# Substitutions in a nanobody modelled against a Brevibacillus minor capsid protein

A loop tyrosine was the only aromatic residue in the site examined here, a patch of a Brevibacillus minor capsid protein otherwise rich in lysine and glutamate. The binder was a nanobody (VHH) of 118 residues. All structures and effects on binding described here came from prediction, not from experiment.

Target sequence: MEINKIIKKYLVSKGYNEKEIFLNARPARECISVYSTPGGEPENGLCYPGFQINVKRKDGAYEEIQQITKLLHKIVNATVSGVKIRGFRILDSTPYKLTEEDGCFVYIRNFRLIVKESDI

Starting nanobody: QVQLQESGGGLVQAGGSLRLSCAASGSISNFLYLGWYRQAPGKEREFVAAIYRFAGPRYADSVKGRFTISRDNAKNTVYLQMNSLKPEDTAVYYCAVDLEDDGDHFYWGQGTQVTVSS

Here is the predicted structure of the unmutated complex.
Amino acid sequence: MEINKIIKKYLVSKGYNEKEIFLNARPARECISVYSTPGGEPENGLCYPGFQINVKRKDGAYEEIQQITKLLHKIVNATVSGVKIRGFRILDSTPYKLTEEDGCFVYIRNFRLIVKESDI
Amino acid sequence: QVQLQESGGGLVQAGGSLRLSCAASGSISNFLYLGWYRQAPGKEREFVAAIYRFAGPRYADSVKGRFTISRDNAKNTVYLQMNSLKPEDTAVYYCAVDLEDDGDHFYWGQGTQVTVSS
Repeated sequence: MEINKIIKKYLVSKGYNEKEIFLNARPARECISVYSTPGGEPENGLCYPGFQINVKRKDGAYEEIQQITKLLHKIVNATVSGVKIRGFRILDSTPYKLTEEDGCFVYIRNFRLIVKESDI
Repeated sequence: QVQLQESGGGLVQAGGSLRLSCAASGSISNFLYLGWYRQAPGKEREFVAAIYRFAGPRYADSVKGRFTISRDNAKNTVYLQMNSLKPEDTAVYYCAVDLEDDGDHFYWGQGTQVTVSS
């Protein structure tokens, strides 16, 4: 299973609307996007898949991506769709503005998970 | 650990109002998430409303404009103001809390019944 689907399911379990979260895409309206990104080299049966969160809002995108980051901290030791999350890393020290488009600000942050290779 | 107790449910006529309360046994000032869910007989539990620490409140489409979530830090209490109630709002309402520094715990209350008669 792709890691971006796991992240989407986790956020929906925390009250996000499934219809506002997009995988590997950012539509021309307010949304959350989860992109699969290159991860770390697999080692000893573990892998380190990467993902990027984009928050696109007219207002409050920076605050919202910080909220999402705090929720994601708690994914460690959770099991989502049969995949146990063994680790979580934030790659960007702070979220940053990627662009402005469609009357919105887009803020992003990059992460990695640690999972068993056999689980994905 | 936090324990949650809902109150304020009851029987009300359609078009009426109720205010639900959820009292927490400990401080919720470090919350990441404060929410309300509901479950009607024979249906799955569904999201109603939430307050996030670092984002604006969210509402299910079916309650938007009629329900308002709020909190009182001094009383460790979360509220759901429900206006213009409809028979479709009949359910057991549950509060839920997720705290920043409390590991992997998502706390649930025991629920309070809301019944809206036509």

Residues were numbered sequentially along each chain, not by an antibody scheme. Every substitution was in the nanobody, and each variant was built from and compared with the incumbent, the best design up to that point.

## 1. Y52T + G103P

Y52T shortened an aromatic side chain in CDR2, and G103P stiffened the CDR3 backbone. The starting design had no reliable docked position, so neither original residue had assignable contacts. The pair was predicted to be deleterious. The variant could not be placed reliably either, leaving no structural explanation, and the starting design was retained.

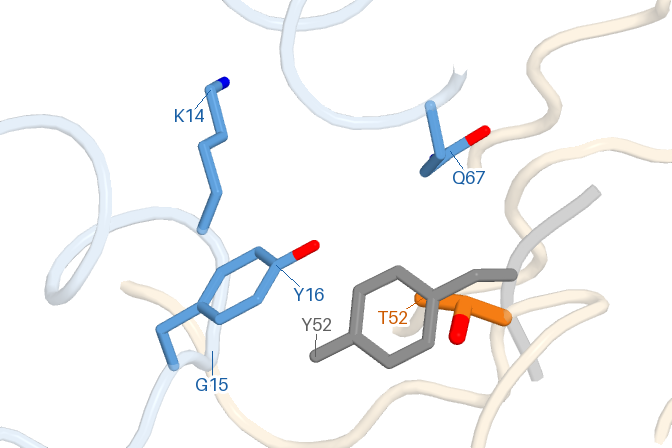
Y52T near target K14, G15, Y16 and Q67, with the old side chain in gray, the new one in orange and target residues in blue. Throughout, dashed lines are the polar contacts of just the one model drawn; only those that persist from model to model count as bonds in the text.

## 2. L32M

L32M replaced a branched CDR1 leucine, whose contacts were still undefined, with a longer, more flexible methionine. This variant scored below the incumbent. Its placement remained uncertain, so no contact could account for the decline.

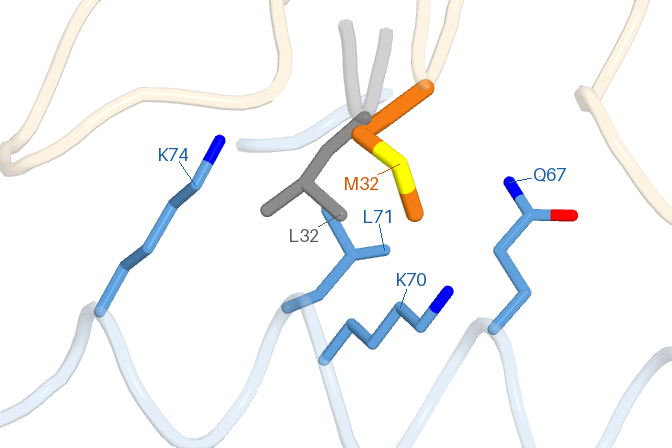
L32M with target Q67, K70, L71 and K74.

## 3. L99F + D104E

In CDR3, L99F introduced an aromatic ring and D104E lengthened an acidic side chain by one carbon. Neither old residue had known partners. The modelled interface improved, and the variant became the incumbent.

A well-defined complex now appeared, with hydrogen bonds from the F99 backbone to target K74 and from E104 to target N77. The longer glutamate may have reached farther, or the ring may have steadied the loop, but their contributions could not be separated.

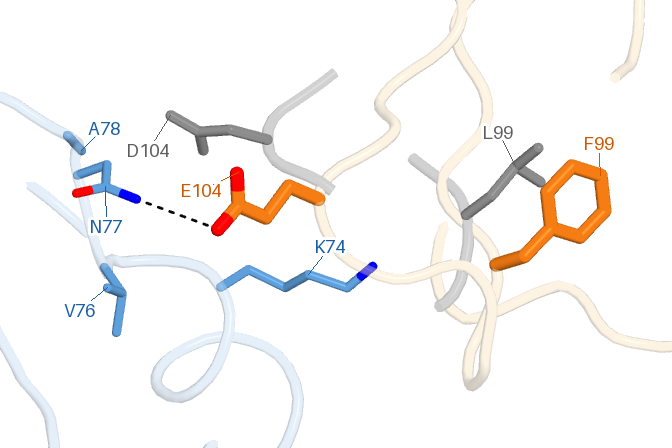
D104E and L99F beside target K74, V76, N77 and A78.

## 4. Y52F

Y52F removed the hydroxyl from a CDR2 tyrosine that donated a hydrogen bond to the backbone of target K14 and rested against target Y16, Q67 and L71. The calculation disfavored the change, which was dropped. No dependable pose remained. Since the ring was preserved, the lost hydrogen bond was a plausible cause, at least in this docking geometry.

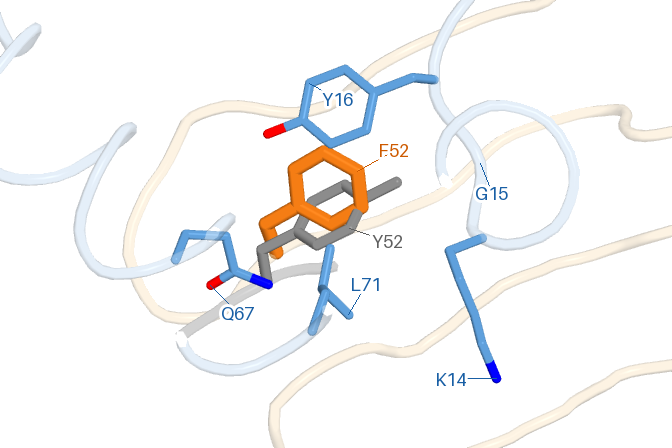
Y52F among target K14, G15, Y16, Q67 and L71.

## 5. L32F + F106W

L32F and F106W enlarged two hydrophobic residues. In CDR1, L32 lay against target K70 and L71 and made a backbone hydrogen bond to target Q67, while F106 in CDR3 only grazed target K14. The pair was predicted to diminish binding greatly and was discarded. The complex became ill-defined, perhaps through crowding, although neither substitution could be singled out.

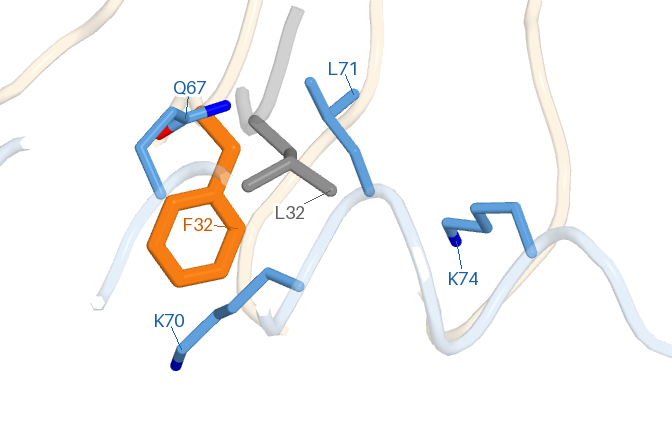
L32F with target Q67, K70, L71 and K74.

## 6. D98Y

D98Y put a tyrosine in place of a CDR3 aspartate that lay against target K74 and formed a salt bridge with it. The variant scored far below the incumbent and could not be docked with confidence. A neutral ring cannot supply the countercharge that a lysine favors, so the broken ion pair was the likely cause, possibly compounded by bulk.

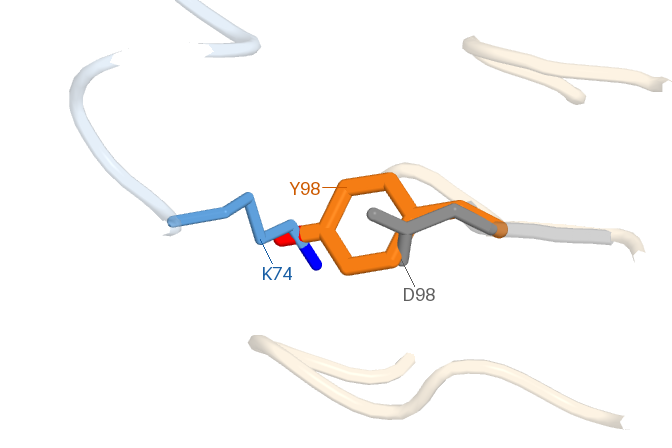
D98Y and target K74, with the variant laid onto the earlier design's pose.

## 7. Y33I

Y33I exchanged a CDR1 tyrosine, in contact with target K14 and L71, for a compact aliphatic residue. The substitution was predicted to be beneficial and was carried forward.

The nanobody shifted on the target, with I33 meeting G15, Y16 and L71. Framework Y37 moved its hydrogen bond from the backbone of target S13 to that of G15, against which it also settled. Framework F47 moved from target G15 to N17, and nanobody Y52 lost its bond to the target K14 backbone. The smaller side chain probably let the target loop around G15 seat differently against the framework.

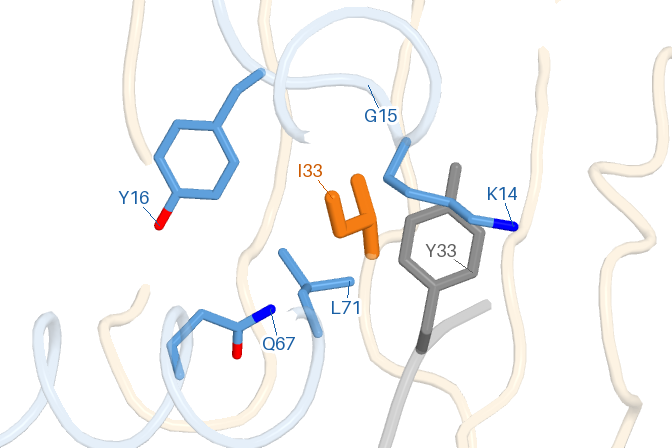
Y33I near target K14, G15, Y16, Q67 and L71.

## 8. R58Y + F99L

R58Y removed a CDR2 arginine that formed a salt bridge with target E64 but also lay near the like-charged target R57. F99L restored the original leucine where the backbone bonded to target K74. The modelled interface deteriorated sharply, and the incumbent stood. With no trustworthy pose, the loss could have reflected the missing salt bridge, an altered CDR3 or both.

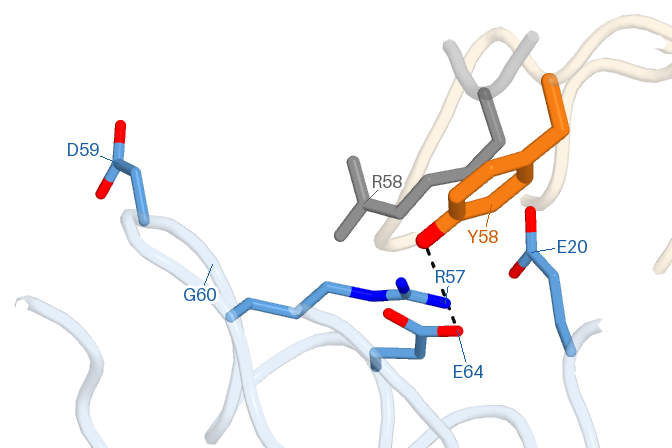
R58Y with target E20, R57, D59, G60 and E64.

## 9. F106W

F106W, now made alone, enlarged a CDR3 ring that rested on target G15 in the shifted pose. It was strongly disfavored by the calculation and left no reliable complex. Glycine has no side chain, so a ring against it sits close to the backbone, where there may have been no room for the larger indole.

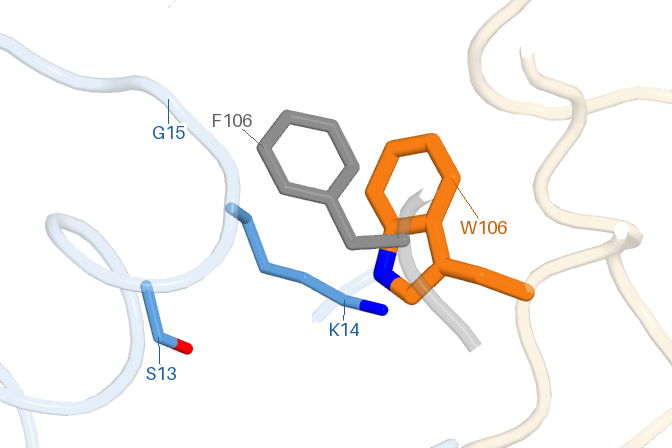
F106W beside target S13, K14 and G15.

## 10. A55K

A55K placed a long, positive side chain where a CDR2 alanine touched target E64. The prediction was severely deleterious, and the alanine was kept. The variant had no well-defined placement. Although an acidic neighbor might seem to invite lysine, the position may have been too tight, or the charge too close to nanobody R58 and target R57.

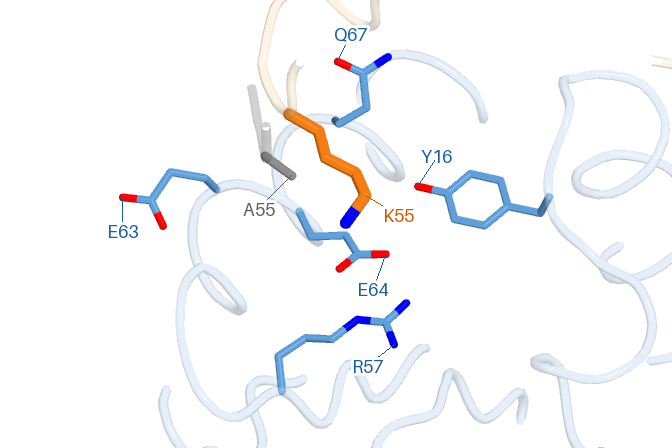
A55K among target Y16, R57, E63, E64 and Q67.

## 11. G103E

G103E added an acidic side chain to a CDR3 glycine whose backbone was hydrogen-bonded to target K74. The change was predicted to be neutral and was not adopted.

E103 only brushed K74 and formed no salt bridge. The backbone of nanobody D102 took over the bond to K74, while that of E104 lost one to target K14. The loop apparently traded contacts without net gain.

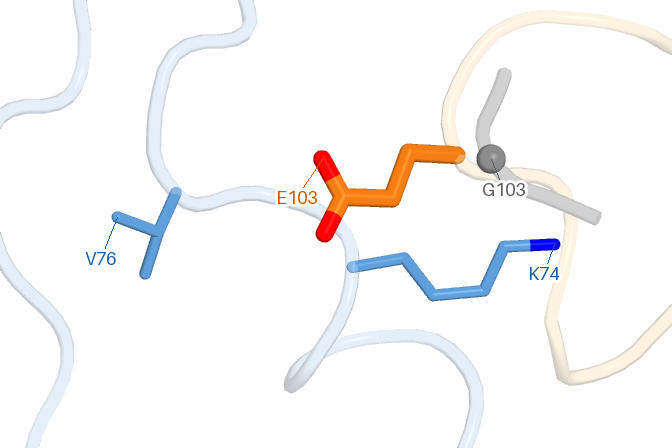
G103E with target K74 and V76.

## 12. L32N + F99W

L32N made polar the CDR1 residue that lay against target K70 and L71 and bonded through its backbone to Q67. F99W enlarged the CDR3 residue whose backbone engaged target K74. Together they scored far below the incumbent and were set aside. No credible pose emerged. Asparagine would be a poor partner for L71, and tryptophan might have distorted the loop, but neither was tested alone.

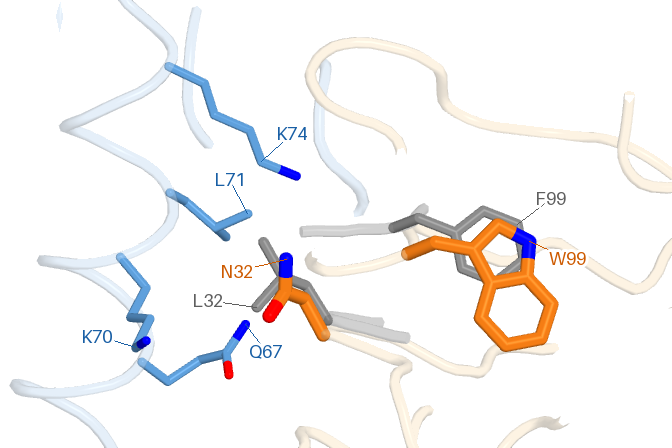
L32N and F99W near target Q67, K70, L71 and K74.

## 13. R58D

R58D reversed the charge of the CDR2 residue that paired with target E64 and approached target R57. This was predicted to diminish binding drastically, and the docking became uncertain. Aspartate could in principle have complemented R57, but it was short and would have repelled E64. The result suggested that the salt bridge outweighed the repulsion between the arginines, in keeping with the earlier variant containing R58Y.

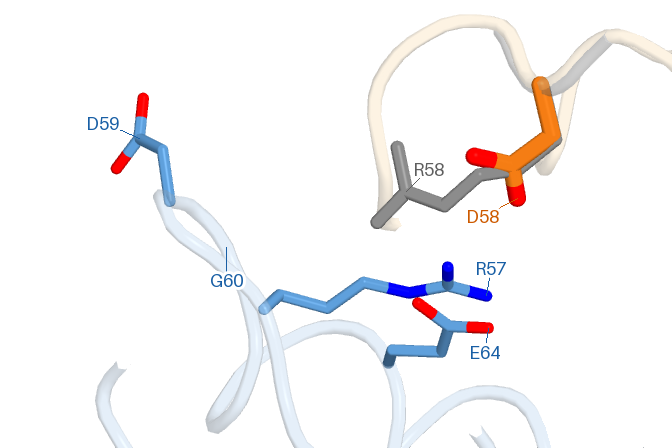
R58D with target R57, D59, G60 and E64, the variant laid onto the earlier design's pose.

## 14. Y52E + F106Y

Y52E put an acid where the CDR2 tyrosine lay against target Y16 and Q67, and F106Y added a hydroxyl to the ring on target G15. The calculation heavily disfavored the pair, which yielded no dependable complex and was dropped. A carboxylate near target E64 or a hydroxyl pressed against the loop could each have been costly, and the variant did not distinguish them.

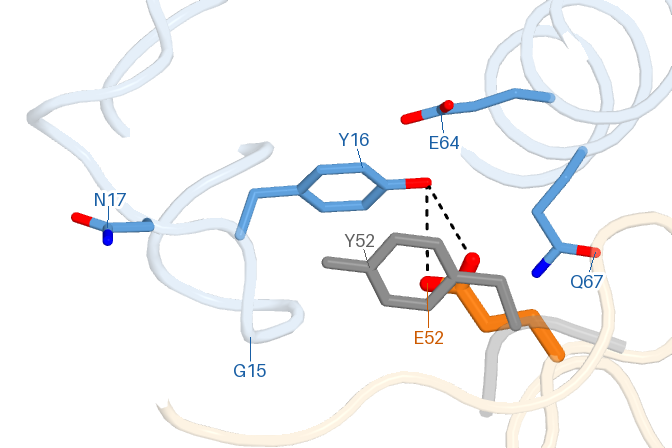
Y52E among target G15, Y16, N17, E64 and Q67.

## 15. Y52L

Y52L gave the same CDR2 position, still touching target Y16 and Q67, a smaller nonpolar side chain. It was predicted to boost binding greatly, and the variant became the incumbent.

L52 kept both contacts and added target E64. Nanobody A55 also reached target E63, although I33 lost contact with target L71. Leucine probably allowed CDR2 to settle closer to the helix bearing E63 and E64. Y52F had been tested while the hydroxyl still bonded to the target K14 backbone. That bond had disappeared with Y33I, which may have made the tyrosine dispensable.

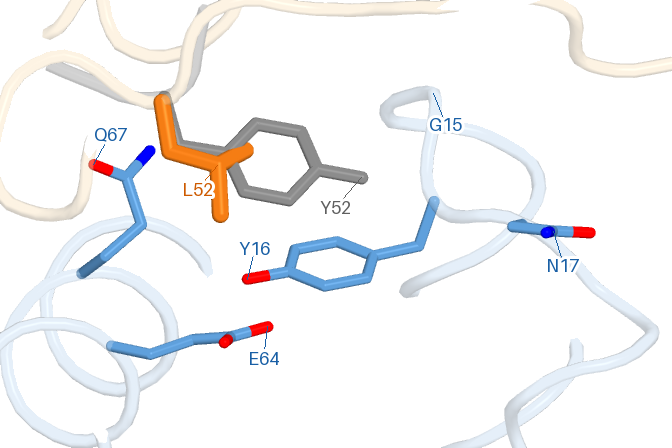
Y52L with target G15, Y16, N17, E64 and Q67.

## 16. G103P

G103P, this time alone, constrained the CDR3 glycine whose backbone bonded to target K74. The variant scored about level with the incumbent, which was retained.

P103 made only glancing contact with target K14 and K74. As with G103E, the D102 backbone picked up the bond to K74 and E104 lost its backbone bond to K14. The loop again seemed able to compensate.

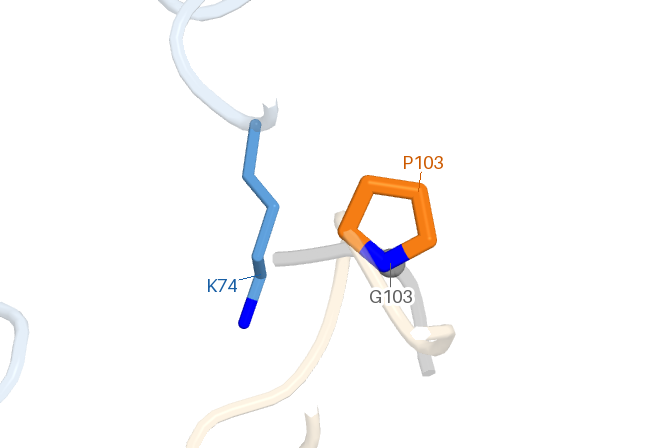
G103P beside target K74.

## 17. D98N

D98N replaced the CDR3 aspartate, by now salt-bridged to both target K14 and K74, with its neutral amide counterpart. The modelled interface deteriorated profoundly, no reliable pose remained, and the aspartate was kept. Because asparagine is almost the same size, the result pointed to charge as the requirement, consistent with D98Y.

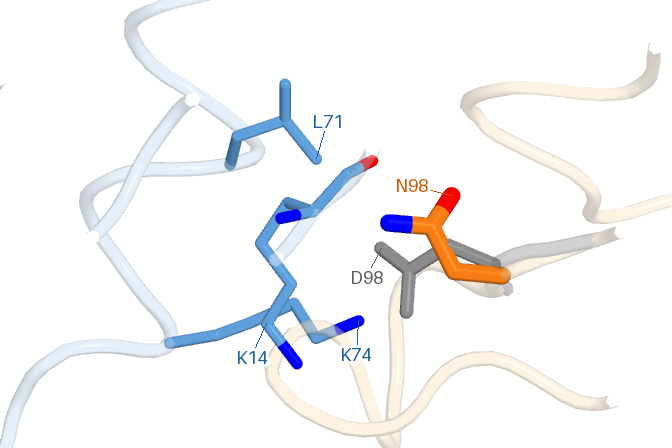
D98N with target K14, L71 and K74, the variant laid onto the earlier design's pose.

## Final design and preferences of the target

The best design was variant 15, carrying Y33I + Y52L + L99F + D104E. It scored far above the start and had a confidently predicted interface.

Final nanobody: QVQLQESGGGLVQAGGSLRLSCAASGSISNFLILGWYRQAPGKEREFVAAILRFAGPRYADSVKGRFTISRDNAKNTVYLQMNSLKPEDTAVYYCAVDFEDDGEHFYWGQGTQVTVSS

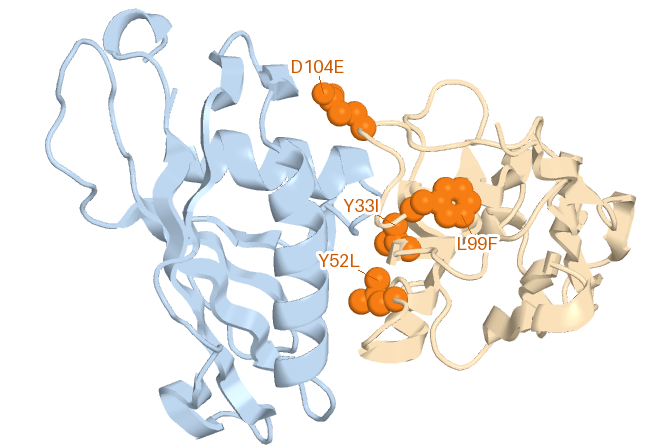
The whole final complex, with the target in pale blue, the nanobody in pale orange and side chains that differ from the start as orange spheres.

The predictions favored two charged anchors on the nanobody: an acid at position 98 between target K14 and K74, and arginine at 58 opposite target E64. Further salt bridges, never varied, joined nanobody E46, D61 and E100 to target K19, R29 and K70, respectively.

Between the anchors, the calculations preferred modest nonpolar side chains: I33 at target G15, L52 against Y16, E64 and Q67, A55 against E63 and E64, and L32 against K70 and L71. Nanobody Y37, F47 and F106 covered the target stretch from K14 to N17, while the backbone at 32, 53 and 54 hydrogen-bonded to target Q67. F99 and E104 were favored as a pair, both making backbone bonds to the target lysines in the final model, and position 103 tolerated glutamate or proline without gain.

The changes to avoid, according to the predictions, were neutralizing position 98, reversing the charge at 58, placing lysine at 55 and enlarging F106 to tryptophan.